# Varying a minibinder against an ECF sigma factor

The target is an RNA polymerase sigma-70 factor of the ECF subfamily from Bacillota, or possibly one domain of it. Sigma factors direct bacterial RNA polymerase to promoters.

Target sequence: MSLSIHDQYDKIYKYCYFKVKDKQTAEDLTQETFLRYFSQKSYINKGKPLAYLYTIAKNLCIDFYRKSGRDERLNEEVPANDEVTAFETSYAVKQAVSTLPVELQEMLLLRYANELSINEIAQIMNISRFSVYRRLNKALDLLKGVLRKEDFNEI

The starting design, a 68-residue minibinder: GPLTPAQEIMRLYNESNAEADQLERESSARNADDPDSPEVLARVLARIAVVNARYEPLEEPVFERLRQ

Predicted structure:
Amino acid sequence: MSLSIHDQYDKIYKYCYFKVKDKQTAEDLTQETFLRYFSQKSYINKGKPLAYLYTIAKNLCIDFYRKSGRDERLNEEVPANDEVTAFETSYAVKQAVSTLPVELQEMLLLRYANELSINEIAQIMNISRFSVYRRLNKALDLLKGVLRKEDFNEI
Amino acid sequence: GPLTPAQEIMRLYNESNAEADQLERESSARNADDPDSPEVLARVLARIAVVNARYEPLEEPVFERLRQ
Repeated sequence: MSLSIHDQYDKIYKYCYFKVKDKQTAEDLTQETFLRYFSQKSYINKGKPLAYLYTIAKNLCIDFYRKSGRDERLNEEVPANDEVTAFETSYAVKQAVSTLPVELQEMLLLRYANELSINEIAQIMNISRFSVYRRLNKALDLLKGVLRKEDFNEI
Repeated sequence: GPLTPAQEIMRLYNESNAEADQLERESSARNADDPDSPEVLARVLARIAVVNARYEPLEEPVFERLRQ
């Protein structure tokens, strides 16, 4: 187990919680993510092991919705729990992020809370690096539009 | 009923992002030999900036509602 993968347990939990909005389900999906990661001979994905790890988590969250019959978009209407959010920042910023389109919230979480590289995010989300840059910049512009000036400077 | 401010921002984002994605696809096709050169990317960013400028006046009233 590499040090970078070991450090990811809490981050994967916060990511799964972001996707499913339920503590117990997020715990179960987190454990399943690591079980699959170590069961599939991780040396096959040496180049980008974090992107592989998060791709497993993302796919498990998608499978959860398929099995439950729920649409992932329906969870956009459930307010985020501040105490479980991955963002270590002021309440005003957490509130503003929660108003953004869900794909932008996911990308901000991956980039700034979970500290993944642009290349890793591009692989996880299956879009170009340029598109990751463009969407992150749009997310910051929307935050600037929603936040008061003093709160935006905390970003 | 009318959209909430968050739903309206999502609608505007989806529309502007679809236009930006199309510009990116056209740029890649037009410059297939070197689609990621700094000059090509700068040009497509400039075109996307025009898209963003068209959406800014639609976004601002929604931001006013969200800041309440």

The site is mostly helical. It includes a largely nonpolar patch around target Pro101, Leu142, Gly145 and Val146, a basic stretch formed by Arg134, Arg135 and Lys138, and the aromatic ring of Phe130. The binder faces it with two helices. All structures and effects on binding here are computed predictions, not measurements.

## 1. Y13L and N17Y

Are Y13L and N17Y worth making in the binder?

Result: Probably not; binding is predicted to fall. In the starting design's first helix, Tyr13 lies against target Pro101, Glu103, Leu104 and Lys138 and hydrogen-bonds to Glu103, while Asn17 hydrogen-bonds to target Arg134. The variant has no reliable placement, and neither mutation can be blamed alone.

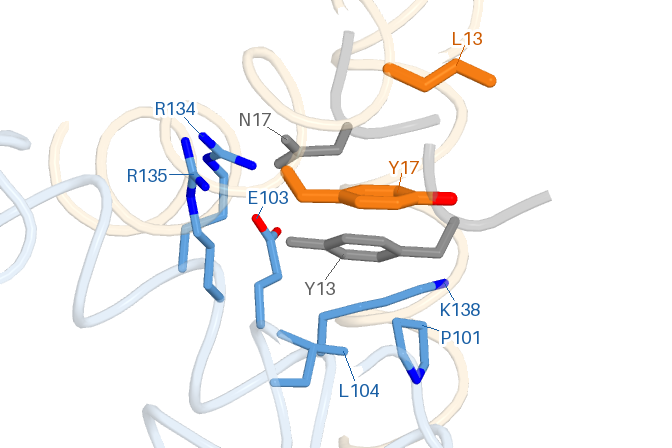
Y13L and N17Y laid onto the earlier pose, with old side chains gray, new ones orange and target residues, including Glu103 and Arg134, blue. Here and below, any dashes link polar atoms that lie close in one sampled model; some don't hold up in repeat predictions, and the text doesn't count them.

## 2. I48L

Is the I48L variant worse at binding than the running best?

Result: Yes, it is predicted to be worse. Binder Ile48, in the second helix, touches target Phe130 and Arg134. Leucine is equally large but leaves the pose uncertain, suggesting that the position of the branch matters.

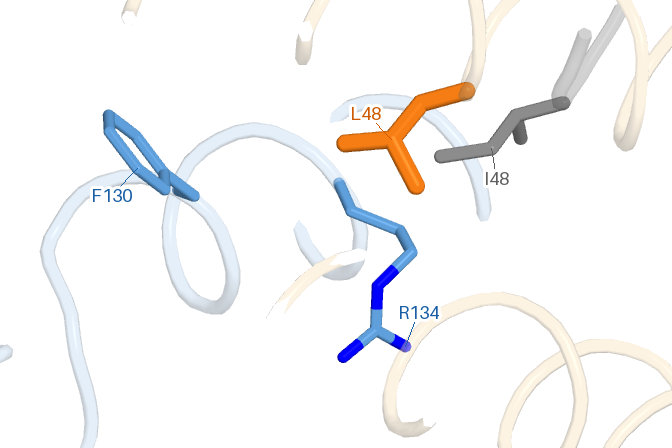
I48L beside target Phe130 and Arg134.

## 3. V44L and F63L

Could V44L with F63L weaken the interaction?

Result: Unlikely; the pair is predicted to strengthen it greatly, and this variant becomes the running best. In the second helix, Leu44 keeps valine's contact with target Phe130, while Leu63 retains target Leu142 and Gly145 but gives up Val146.

Elsewhere, binder Asn17 gains a hydrogen bond to target Arg135, binder Glu24 loses its salt bridge to Arg134, and binder Leu41 leaves Phe130. The leucines may fit these nonpolar surfaces better, but their contributions cannot be separated.

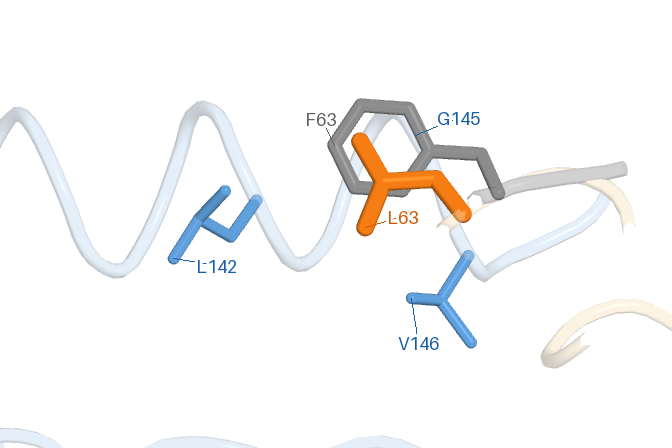
F63L beside target Leu142, Gly145 and Val146.

## 4. I9L

Is the I9L variant a poorer binder than the running best?

Result: No, it is modelled as a better binder, and the mutation is kept. In the running best, Ile9 in the first helix touches target Pro101. Leucine reaches Leu142 as well, plausibly bridging the two nonpolar side chains.

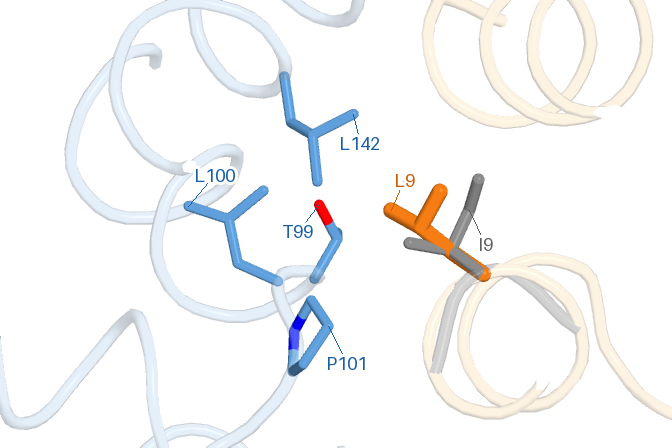
I9L near target Pro101 and Leu142.

## 5. L9F

What does L9F do to affinity for the target?

Result: It sharply reduces predicted affinity. Binder Leu9 rests against target Pro101 and Leu142, whereas phenylalanine yields no dependable pose. Its rigid ring may be too large for a space that accepts leucine or isoleucine.

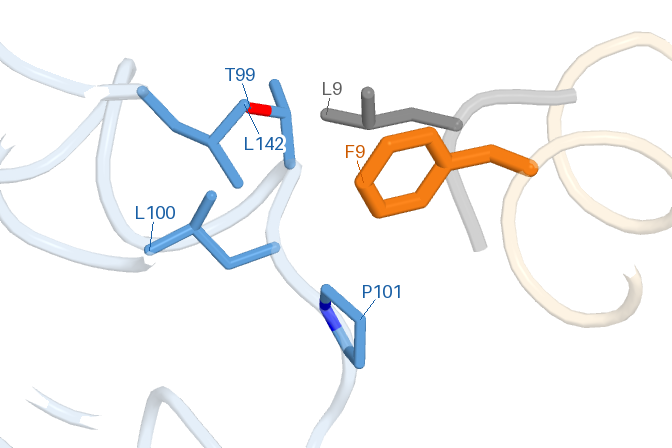
L9F near target Pro101 and Leu142.

## 6. L45K

How does L45K affect the interaction?

Result: It is predicted to tighten it, and Lys45 is carried forward. Both side chains at this second-helix position contact target Phe130, so the contacts alone do not explain the gain. Lysine may lay its carbon chain against the ring while keeping its charge in water.

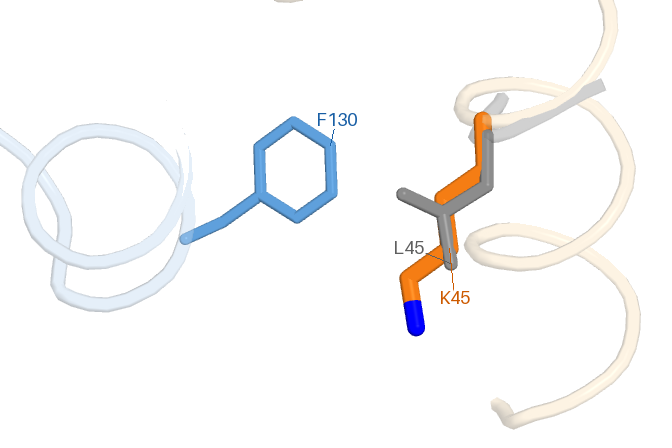
L45K beside target Phe130.

## 7. E24F

Is E24F worth a try?

Result: Probably not; a large fall in binding is predicted. Binder Glu24, in the first helix, now hydrogen-bonds to target Ser128 and Ser131 and touches Phe130. Phenylalanine cannot form those bonds, which may be why the variant has no convincing placement.

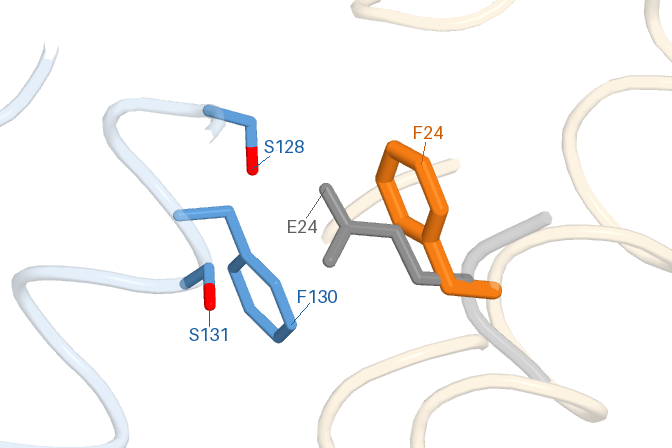
E24F near target Ser128, Phe130 and Ser131.

## 8. A20V

Does the A20V variant bind worse than the running best?

Result: Yes, far worse in the prediction. Binder Ala20, in the first helix, sits against target Arg134, and with valine the pose is uncertain. Branching next to the backbone may crowd this spot or strain the helix.

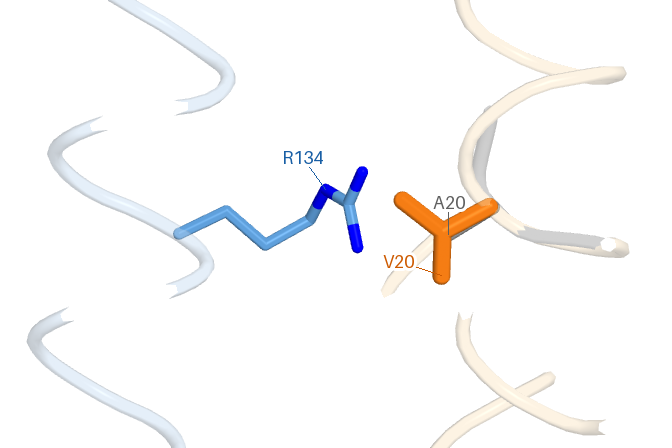
A20V laid onto the earlier pose beside target Arg134.

## 9. L63W

Could L63W weaken the interaction?

Result: Yes, it is expected to weaken it greatly. Binder Leu63 covers target Leu142 and Gly145, but the tryptophan variant cannot be placed reliably. Glycine lets helices approach closely, and a double ring may hold them apart.

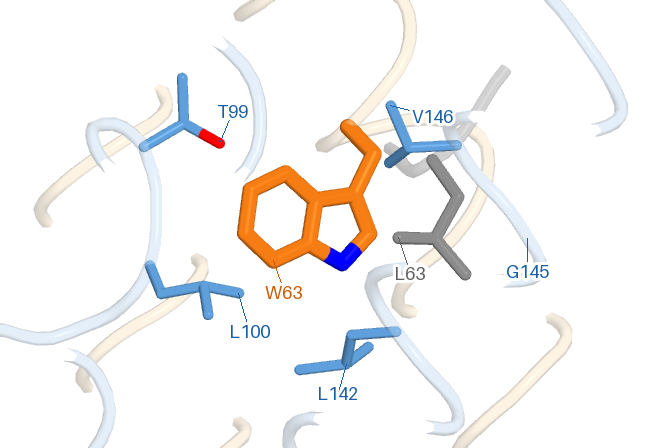
L63W near target Leu142, Gly145 and Val146.

## 10. K45I and L66T

Is the variant with K45I and L66T a poorer binder than the running best?

Result: Yes, it is predicted to be much poorer. Both second-helix positions keep their target partners: Phe130 for Ile45, and Thr99 and Val146 for Thr66. Binder Ala6 loses touch with target Thr99. That small change hardly explains the drop, and either mutation could be responsible.

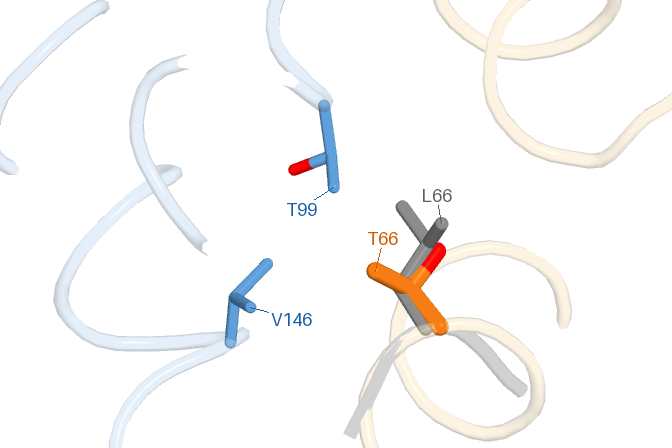
L66T beside target Thr99 and Val146.

## 11. D21Q and D36Y

What do D21Q and D36Y do to affinity?

Result: They leave predicted affinity about the same and are not kept. In the first helix, Asp21's salt bridges to target Arg134 and Arg135 give way to a hydrogen bond from Gln21 to Arg135. In a binder loop, Asp36 only grazes target Arg129, whereas Tyr36 lies against Phe130.

Binder Leu41 also regains Phe130, and binder Glu24 loses its bond to target Ser131. The gains and losses may cancel.

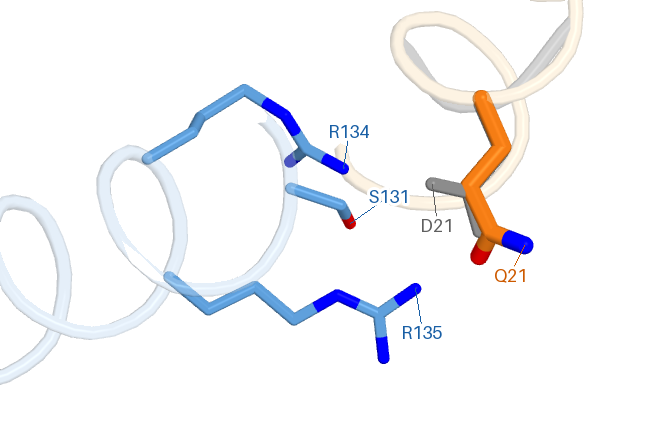
D21Q near target Ser131, Arg134 and Arg135.

## 12. D21A and K45Y

What happens to the interaction with D21A and K45Y?

Result: It is predicted to loosen greatly, with no trustworthy pose. Alanine cannot make Asp21's salt bridges to target Arg134 and Arg135, and tyrosine puts a bulky ring where Lys45 meets target Phe130. Either change, or both, could account for the loss.

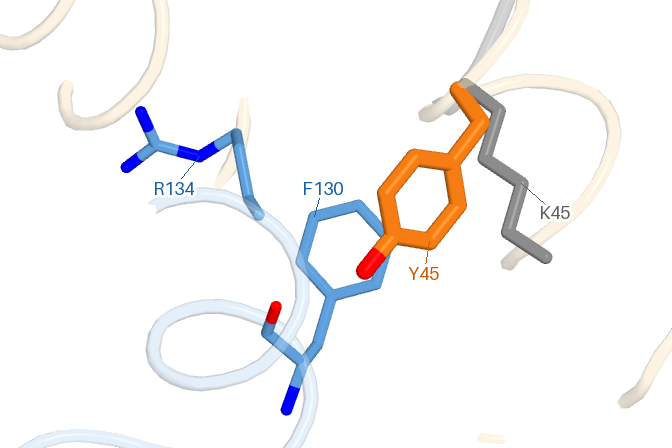
K45Y laid onto the earlier pose near target Phe130 and Arg134.

## 13. Y13H

Would Y13H be worthwhile?

Result: Probably not; binding is predicted to fall steeply, and the placement becomes unreliable. Histidine's smaller, more polar ring probably cannot both cover target Pro101, Leu104 and Lys138 and hydrogen-bond to Glu103, as binder Tyr13 does.

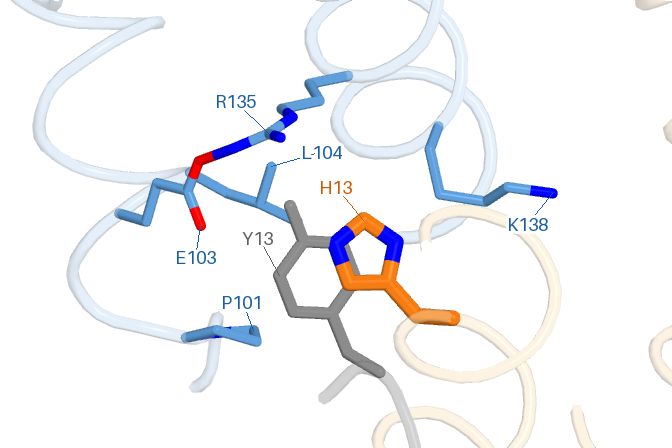
Y13H among target Pro101, Glu103, Leu104 and Lys138.

## 14. Q7R

Is the Q7R variant worse at binding than the running best?

Result: No, it is predicted to be about equivalent, and the running best stays. Binder Gln7, in the first helix, merely brushes target Glu77. Arginine finds no lasting partner despite that nearby negative charge, so the position seems peripheral.

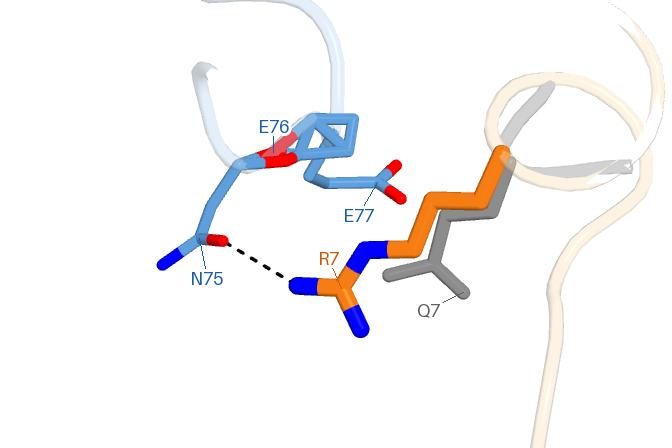
Q7R near target Asn75, Glu76 and Glu77.

## 15. E24D

Could E24D weaken the interaction?

Result: Yes, weaker binding is predicted. Binder Asp24 keeps the hydrogen bond to target Ser128 but loses the one to Ser131 and the contact with Phe130. The charge is unchanged, so glutamate's extra reach appears to matter.

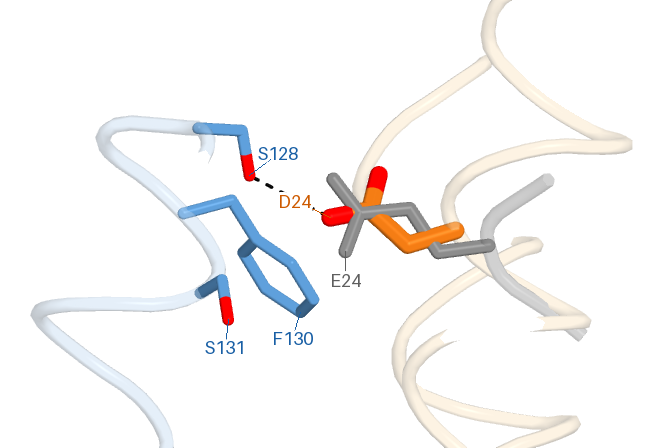
E24D near target Ser128, Phe130 and Ser131.

## 16. Y13F and E59Y

Do Y13F and E59Y make a poorer binder than the running best?

Result: Yes, a far poorer one as modelled, with no settled pose. Phenylalanine lacks the hydroxyl that binder Tyr13 offers target Glu103, and replacing Glu59 in the second helix removes a salt bridge to target Lys138. The cost of each loss alone is unknown.

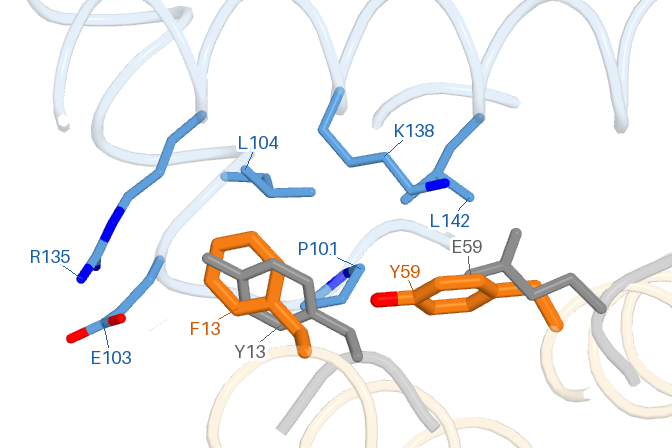
Y13F and E59Y near target Glu103, Lys138 and Leu142.

## 17. A20D

What does A20D do to affinity?

Result: Predicted affinity stays about level, and Ala20 is retained. Binder Asp20 still touches target Arg134 and adds a salt bridge to it. That attraction may be offset by the cost of stripping water from the charges, or by aspartate's lower helix preference.

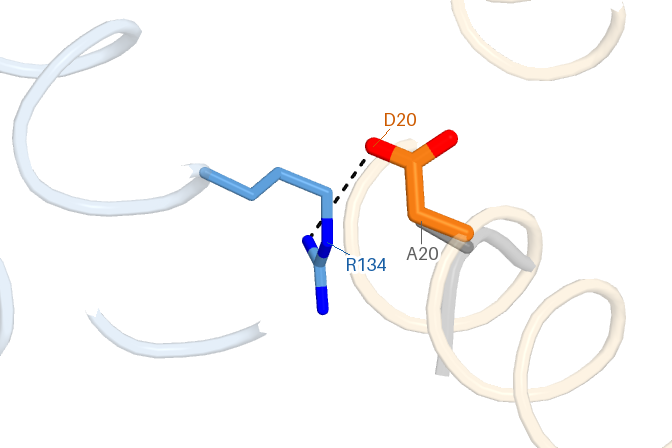
A20D beside target Arg134.

## 18. L63N and R67L

How do L63N and R67L affect the interaction?

Result: They are predicted to loosen it greatly. Polar Asn63 only skims the target patch where leucine lay against Leu142 and Gly145. At the end of the second helix, Leu67 keeps target Val146 but loses arginine's contact with Gly145, including a hydrogen bond to its backbone.

Binder Ala6 and Leu66 also lose target Thr99 and Val146, respectively. This end of the interface seems to slacken, though neither mutation is tested alone.

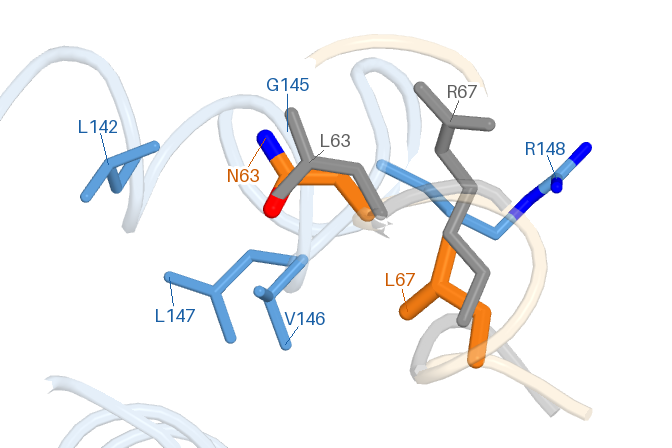
L63N and R67L near target Leu142, Gly145 and Val146.

## What does this target want from a binder?

The overall best design carries I9L, V44L, L45K and F63L and is predicted to bind far better than the start, with a confidently modelled interface.

Final sequence: GPLTPAQELMRLYNESNAEADQLERESSARNADDPDSPEVLARLKARIAVVNARYEPLEEPVLERLRQ

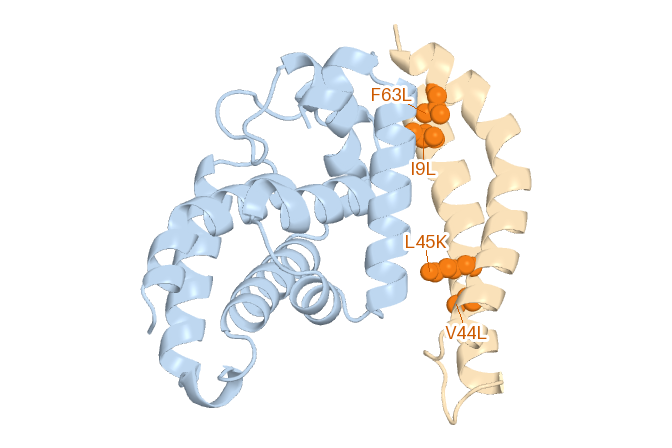
The final complex, with the target pale blue, the binder pale orange and side chains that differ from the start as orange spheres.

On the target's nonpolar patch, the predictions favor medium-sized aliphatic side chains: binder Leu9 against Pro101 and Leu142, and binder Leu63 against Leu142 and Gly145, with Leu66 and Arg67 of the binder covering target Val146. Around target Phe130, they favor binder Lys45 and Ile48, alongside Leu44, which is only assessed together with Leu63.

Between these patches, the favored design matches polar groups. Binder Tyr13 bonds to target Glu103, and binder Glu24 reaches target Ser128 and Ser131. Binder Asn17, Asp21 and Glu59 meet the basic stretch, although an extra salt bridge from position 20 brings no predicted gain.

The predictions argue against phenylalanine at binder positions 9 and 24, tryptophan at 63, valine at 20, histidine at 13, and even the conservative I48L and E24D. Shape and reach appear to matter here as much as charge or hydrophobicity.